# Shaping a minibinder against a bacterial DUF4287 protein

Let's begin on the surface that the binder covers. Our target is a bacterial DUF4287 domain-containing protein, and this patch brings together a helix carrying a tyrosine, the loop leading into it, and the start of another helix rich in histidine and glycine.

Here is the target: MTEQKVQGPASYFPSIEKKYGRPIEEWQAVVRSAPGYGAGAKHMDLVAVLKDEHGMGHGHANAVVAYTLAQDKT

And here is the starting minibinder, 80 residues long: NNKHRLRRFRFPKKELEPIIEILKQGMTVKVDGDEVVLSMLKSDFDETIEMLQIQLKRYKGNPKIRKALSLVIKAIKKAQ

The two are predicted to dock like this:
């Protein structure tokens, strides 16, 4: 109940999909394919992949990474 | 290239205290005594404004949070 009011990273996903023209699932695939995913890569390493290789803004990249890690419970 | 520079904004701490965790979603936040210092790349201004506007809409019933969000949005817009 209170977690919905705190608003997880999914609150930004409509804006992300609109800006980059791709569904969140494609961005999650990029995150999951990054070097060291699930095997030592840190949150900020994954954010850097989205920012540096795909031109994603910092806050948008942070939201996608946070959501993907939470889904995969690593 | 000047568009990739960090831009800094200072506010009295008590004005931003209710939204510090929201601000950390899109920018660097540092408490410096009685002030809060926000840092973000200029290239992130439009995205940061949009993210703060999403939070502004979600907190319709909380005037303290809305006032703080509006102060930051206004400052970023003025620096564009």
């Amino acid at each position: 109940m209170t977690e919905q009011k705190v608003q997880g990273p999914a609150s930004y996903f409509p804006s992300i999909e609109k800006k980059y023209g791709r569904p969140i699932e494609e961005w999650q695939a990029v995150v999951r394919s990054a070097p060291g995913y699930g095997a030592g890569a840190k949150h900020m390493d994954l954010v850097a992949v989205l920012k540096d290789e795909h031109g994603m803004g910092h806050g948008h990249a942070n939201a996608v990474v946070a959501y993907t890690l939470a889904q995969d419970k690593t | 290239n000047n568009k990739h520079r960090l831009r800094r904004f200072r506010f009295p701490k008590k004005e931003l205290e209710p939204i510090i965790e929201i601000l950390k979603q899109g920018m660097t936040v540092k408490v410096d005594g009685d002030e809060v210092v926000l840092s973000m790349l200029k290239s992130d201004f439009d995205e940061t404004i949009e993210m703060l506007q999403i939070q502004l809409k979600r907190y319709k019933g909380n005037p303290k949070i809305r006032k703080a969000l509006s102060l930051v949005i206004k400052a970023i817009k003025k620096a564009q």

Every structure and effect you will meet comes from a prediction model, and none is measured.

At the outset, the binder's third helix supplies most of the interface. Its Glu47 sits against target Gly57 through His60, its Met51, Ile54 and Gln55 gather around target Tyr12, and its Arg58 rests on target Gln7. Gln25, from the binder's second helix, also reaches target Tyr12. This design is our first running best.

## Round 1: E47D + I54D

Binder Glu47 forms a salt bridge with target Lys19 and hydrogen bonds to the target's His58, Gly59 and His60 backbone and His60 side chain. Binder Ile54 leans on target Tyr12. Both become aspartate.

Computed binding goes down sharply, and the binder has no reliable placement. Aspartate may be too short to replace the glutamate, too polar to replace the isoleucine, or both.

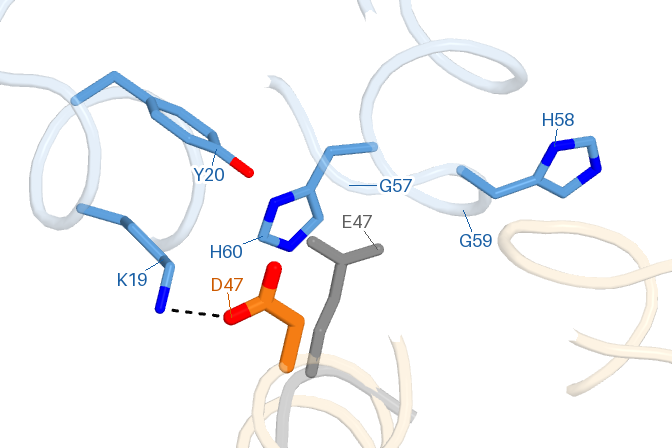
E47D near target Lys19, Tyr20 and Gly57 through His60, with the old side chain gray, the new one orange and target residues blue. Here and below, any dashes link polar atoms that lie close in one sampled model; the description keeps to bonds found in a majority of the models.

## Round 2: E47K + E50M

Now binder Glu47, the partner of target Lys19 and His60, becomes lysine. Binder Glu50, which grazes target Ser15 and His60, becomes methionine.

Computed binding goes far down, leaving no trustworthy complex. The charge reversal is a plausible cause, since lysine cannot accept hydrogen bonds as glutamate does, though the methionine may contribute.

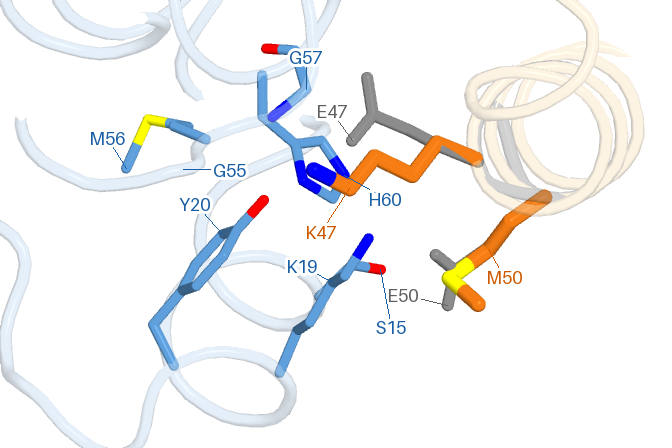
E47K + E50M laid onto the earlier pose, near target Ser15, Lys19 and His60.

## Round 3: D44L + E50D

Binder Asp44, in light contact with target Gly57 and His58, becomes leucine, while binder Glu50, beside target Ser15 and His60, shortens to aspartate.

The pair sends computed binding steeply down, and the pose becomes uncertain. Such faint original contacts don't explain so large a loss.

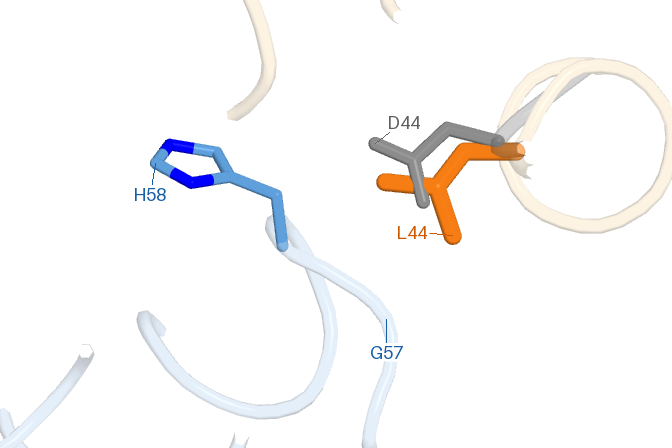
D44L laid onto the earlier pose, beside target Gly57 and His58.

## Round 4: Q55H + K57N

Binder Gln55, which hydrogen bonds to target Tyr12, becomes histidine. Binder Lys57, with no lasting target contact, becomes asparagine.

Computed binding goes down, though less than in the earlier rounds. The placement is unreliable, so we can only suspect that a rigid histidine ring meets the tyrosine less well than flexible glutamine.

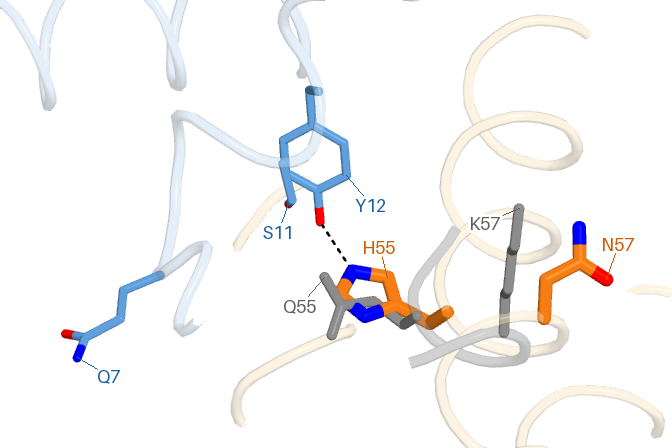
Q55H + K57N with target Gln7, Ser11 and Tyr12.

## Round 5: D44E + I54W + Y59G

Along the binder's third helix, Asp44 skims target Gly57 and His58, Ile54 lies against target Tyr12, and Tyr59 just reaches target Lys5. They become glutamate, tryptophan and glycine.

Computed binding goes down heavily, with no dependable pose. Tryptophan could crowd the interface, and glycine could loosen the helix. The starting design remains the running best.

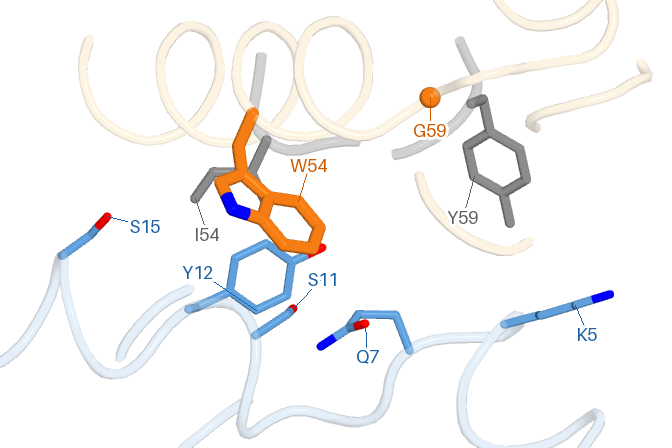
I54W + Y59G laid onto the earlier pose, near target Lys5, Gln7, Ser11 and Tyr12.

## Round 6: S43M + R58N

Binder Ser43, which has no regular partner on the target, becomes methionine. Binder Arg58, resting on target Gln7, becomes asparagine.

Computed binding goes up, and both changes enter the running best. Binder Asn58 keeps the Gln7 contact and adds a hydrogen bond to target Ser11, against which binder Ile54 now also settles. Binder Met43 stays unengaged. The shorter asparagine may let the helix sit closer, but neither change is tested alone.

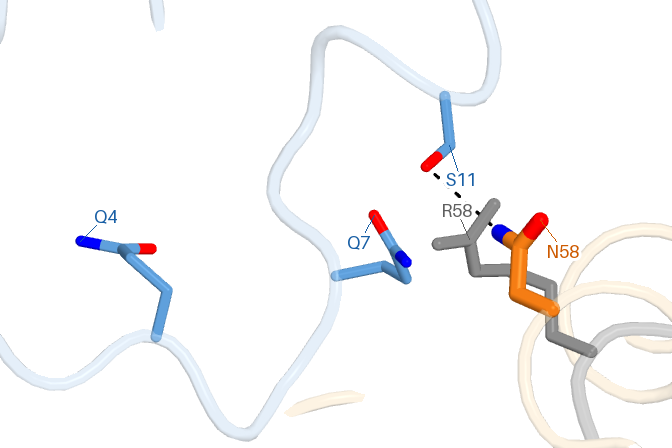
R58N with target Gln4, Gln7 and Ser11.

## Round 7: N1Q + L71R

Next, Asn1 at the binder's tip becomes glutamine, and Leu71 in its fourth helix becomes arginine. Neither consistently touches the target.

Computed binding holds about level. The new side chains also stay off the target, which probably explains the indifference. Neither change is kept.

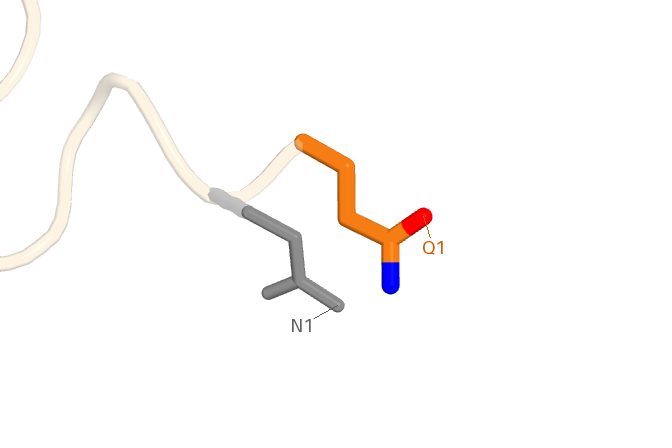
N1Q, with the old binder laid onto the new pose and no target residue close enough to draw.

## Round 8: G26M + T48A

Gly26, in the binder's second helix, brushes target His58, Gly59 and Asn62, and becomes methionine. Binder Thr48, without a persistent contact, becomes alanine.

Up goes computed binding, and we carry both forward. Binder Met26 only grazes target Tyr12, His58 and Gly59. Binder Glu47 gains packing against target Gly59 but loses its salt bridge to Lys19, and binder Lys24 loses a backbone hydrogen bond to target Asn62.

These contacts don't clearly explain the gain; perhaps alanine steadies the helix. Notice, though, that the salt bridge appears dispensable.

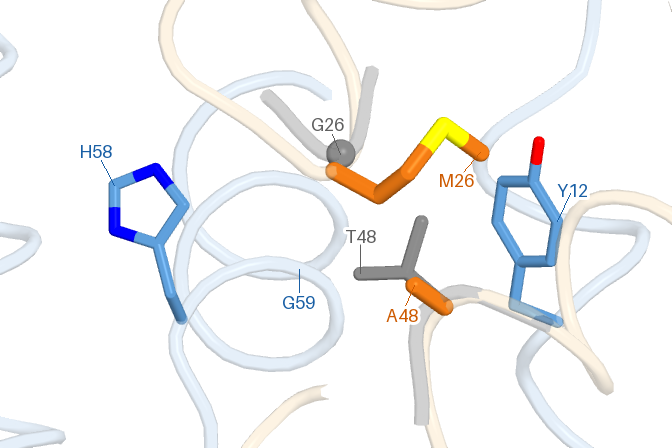
G26M + T48A with target Tyr12, His58 and Gly59.

## Round 9: M27S + E47Y + I54M

Met27, in a binder loop skimming target His58, becomes serine. Binder Glu47, nestled against target Gly57 through His60, becomes tyrosine, and binder Ile54, on target Ser11 and Tyr12, becomes methionine.

Computed binding goes down a long way, and no clear arrangement emerges. A bulky, neutral ring probably cannot reproduce the carboxylate's hydrogen bonds, although the other changes may share the blame.

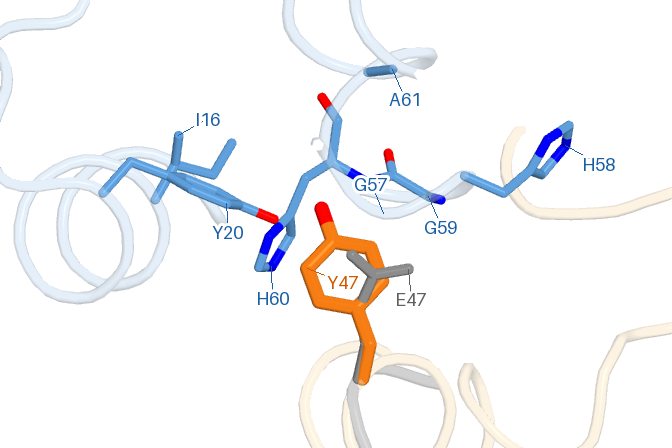
E47Y laid onto the earlier pose, near target Ile16, Tyr20 and Gly57 through Ala61.

## Round 10: K24R + M51R

Arginine replaces both binder Lys24, which lightly touches target Asn62, and binder Met51, which fits against target Tyr12, Gly59 and His60.

This takes computed binding far down, without a credible pose. Methionine spans the two target helices, and partly burying a charge in its place would likely be costly.

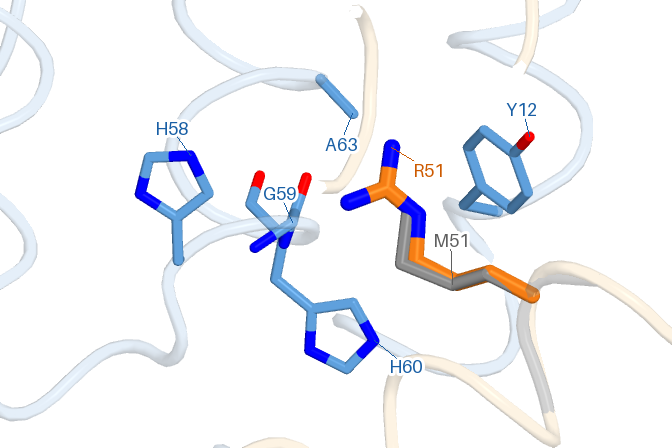
M51R laid onto the earlier pose, near target Tyr12, Gly59, His60 and Ala63.

## Round 11: D44E + E47D

Here two acids trade lengths. Binder Asp44, at the edge of target Gly57 and His58, gains a carbon, while binder Glu47, bonded to the target backbone from His58 to His60, loses one.

Computed binding goes down sharply, and this time we have contacts to inspect. Binder Glu44 lies against target His58 and hydrogen bonds to its backbone. Binder Asp47 touches target His60 and forms a salt bridge with Lys19, but its backbone hydrogen bonds are gone.

Why might that matter? The first turn of a helix exposes backbone NH groups that welcome a carboxylate. Glutamate seems to have the reach for them, which aspartate lacks despite its identical charge.

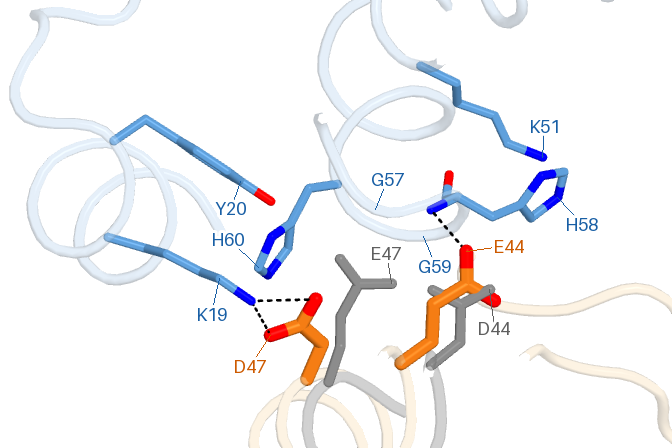
D44E + E47D with target Lys19 and Gly57 through His60.

## Round 12: M26L + D44P

Binder Met26, loosely touching target Tyr12, His58 and Gly59, becomes leucine. Binder Asp44, bordering target Gly57 and His58, becomes proline.

Computed binding goes down by a wide margin, and the binder's position is in doubt. Proline may distort the helix near binder Glu47, or branched leucine may fit poorly.

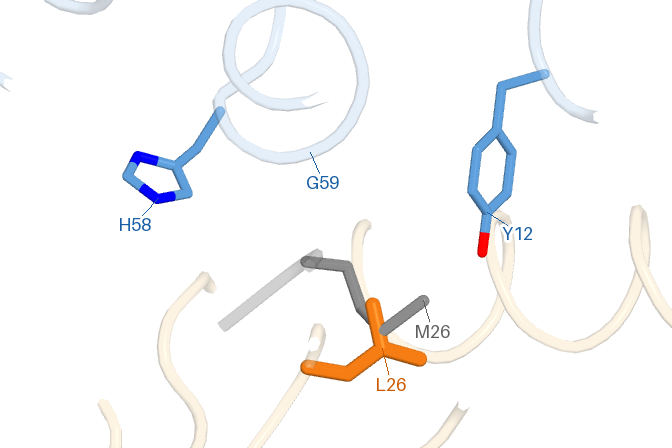
M26L with target Tyr12, His58 and Gly59.

## Round 13: E47Y + I54Y + Q55I

Tyrosines replace binder Glu47, at target Gly57 through His60, and binder Ile54, at target Ser11 and Tyr12. Isoleucine replaces binder Gln55, a hydrogen bond partner of target Tyr12.

Together they drive computed binding far down, and no convincing complex forms. Losing polar partners for both target helices while adding bulk is the likely trouble.

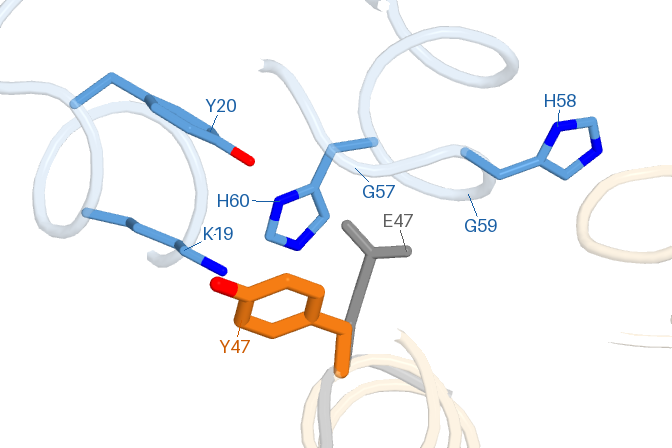
E47Y laid onto the earlier pose, near target Lys19, Tyr20 and Gly57 through His60.

## Round 14: M26Y + M27F

Binder Met26 and Met27 both brush target His58, with Met26 also near target Tyr12 and Gly59. They become tyrosine and phenylalanine.

Computed binding goes down steeply, leaving the pose unresolved. Neighboring rigid rings may not fit where flexible methionines do, but the contacts cannot settle that.

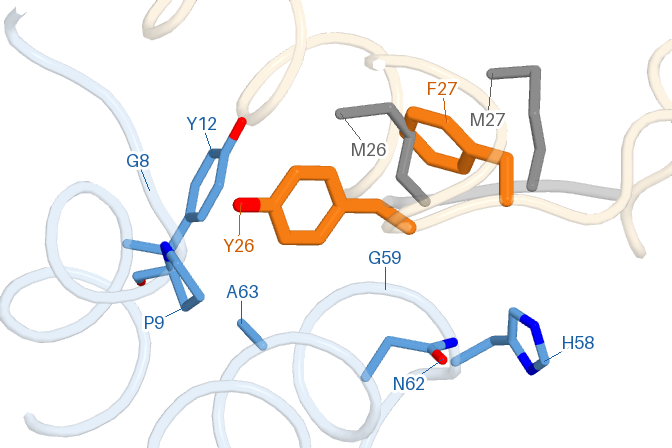
M26Y + M27F with target Tyr12, His58, Gly59 and Asn62.

## Round 15: Q25L + A68S + L71R

Binder Gln25 lies on target Tyr12 and hydrogen bonds to it and to the target's Gln7 backbone, while its own backbone bonds to target Asn62. It becomes leucine. Off the interface, binder Ala68 and Leu71 become serine and arginine.

Computed binding goes up, and all three changes join the running best. Binder Leu25 presses against target Tyr12 and Asn62 and keeps the backbone bond, while the other two remain out of contact. Nonpolar packing plausibly outweighs the lost hydrogen bonds. The level result with L71R in round 7 fits that reading, although Q25L is never isolated.

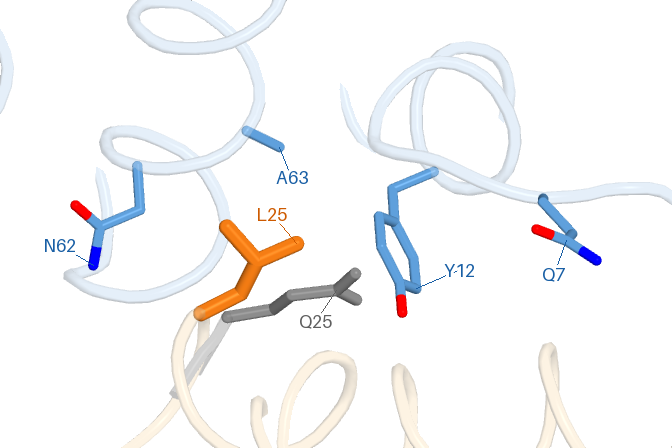
Q25L with target Gln7, Tyr12, Asn62 and Ala63.

## Round 16: L25G + I54D

Binder Leu25, against target Tyr12 and Asn62, becomes glycine. Binder Ile54, against target Ser11 and Tyr12, becomes aspartate.

Computed binding goes down greatly. Binder Gly25 makes backbone hydrogen bonds to target Asn62 and Ala63, and binder Asp54 merely grazes target Ser15. Binder Met26 moves onto target Tyr12, binder Gln55 takes over from Asn58 in bonding to target Ser11, and binder Glu47 loses its packing against target Gly59. The new contacts apparently cannot repay stripping two nonpolar side chains from the tyrosine.

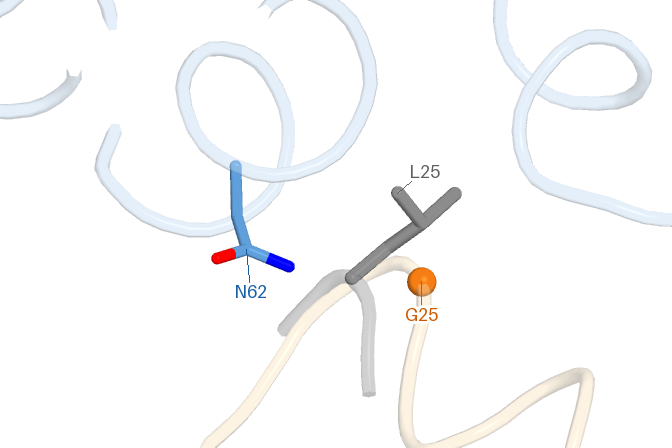
L25G beside target Asn62, with the old binder laid onto the new pose.

## S43M + R58N + G26M + T48A + Q25L + A68S + L71R

The overall best is the design from round 15, which also carries the changes from rounds 6 and 8. Its computed binding is far above the start, and its interface is confidently predicted.

Here is its sequence: NNKHRLRRFRFPKKELEPIIEILKLMMTVKVDGDEVVLSMLKMDFDEAIEMLQIQLKNYKGNPKIRKSLSRVIKAIKKAQ

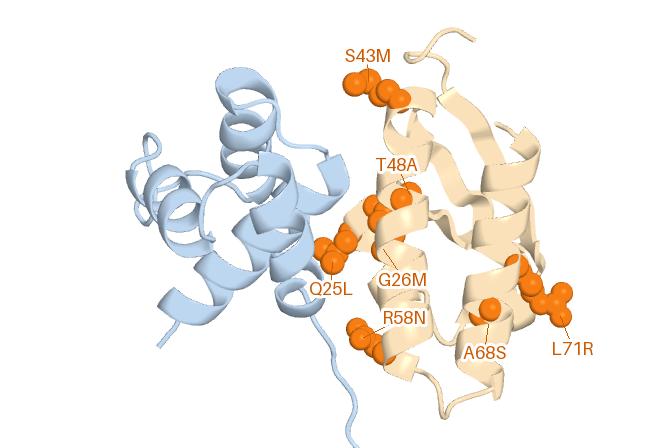
The final complex, with the target pale blue, the binder pale orange and side chains that differ from the start as orange spheres.

So what does this target want? The predictions favor glutamate at binder position 47, reaching the target backbone from His58 to His60. Around target Tyr12, they favor medium-sized nonpolar side chains, the binder's Leu25, Met51 and Ile54, with Gln55 supplying a hydrogen bond. At the rim, they favor polar partners: binder Asn58 for target Ser11, and binder Tyr59 for target Gln7.

They disfavor every variant that replaces binder Glu47, Ile54, Gln55 or even the lightly engaged Asp44, along with those that put charge beside target Tyr12 or aromatic rings at binder positions 26 and 27. Since the changes come in groups, each warning is an inference. The predicted pattern to build on is an acid long enough to cap the target's helix, next to a snug nonpolar cover for its tyrosine.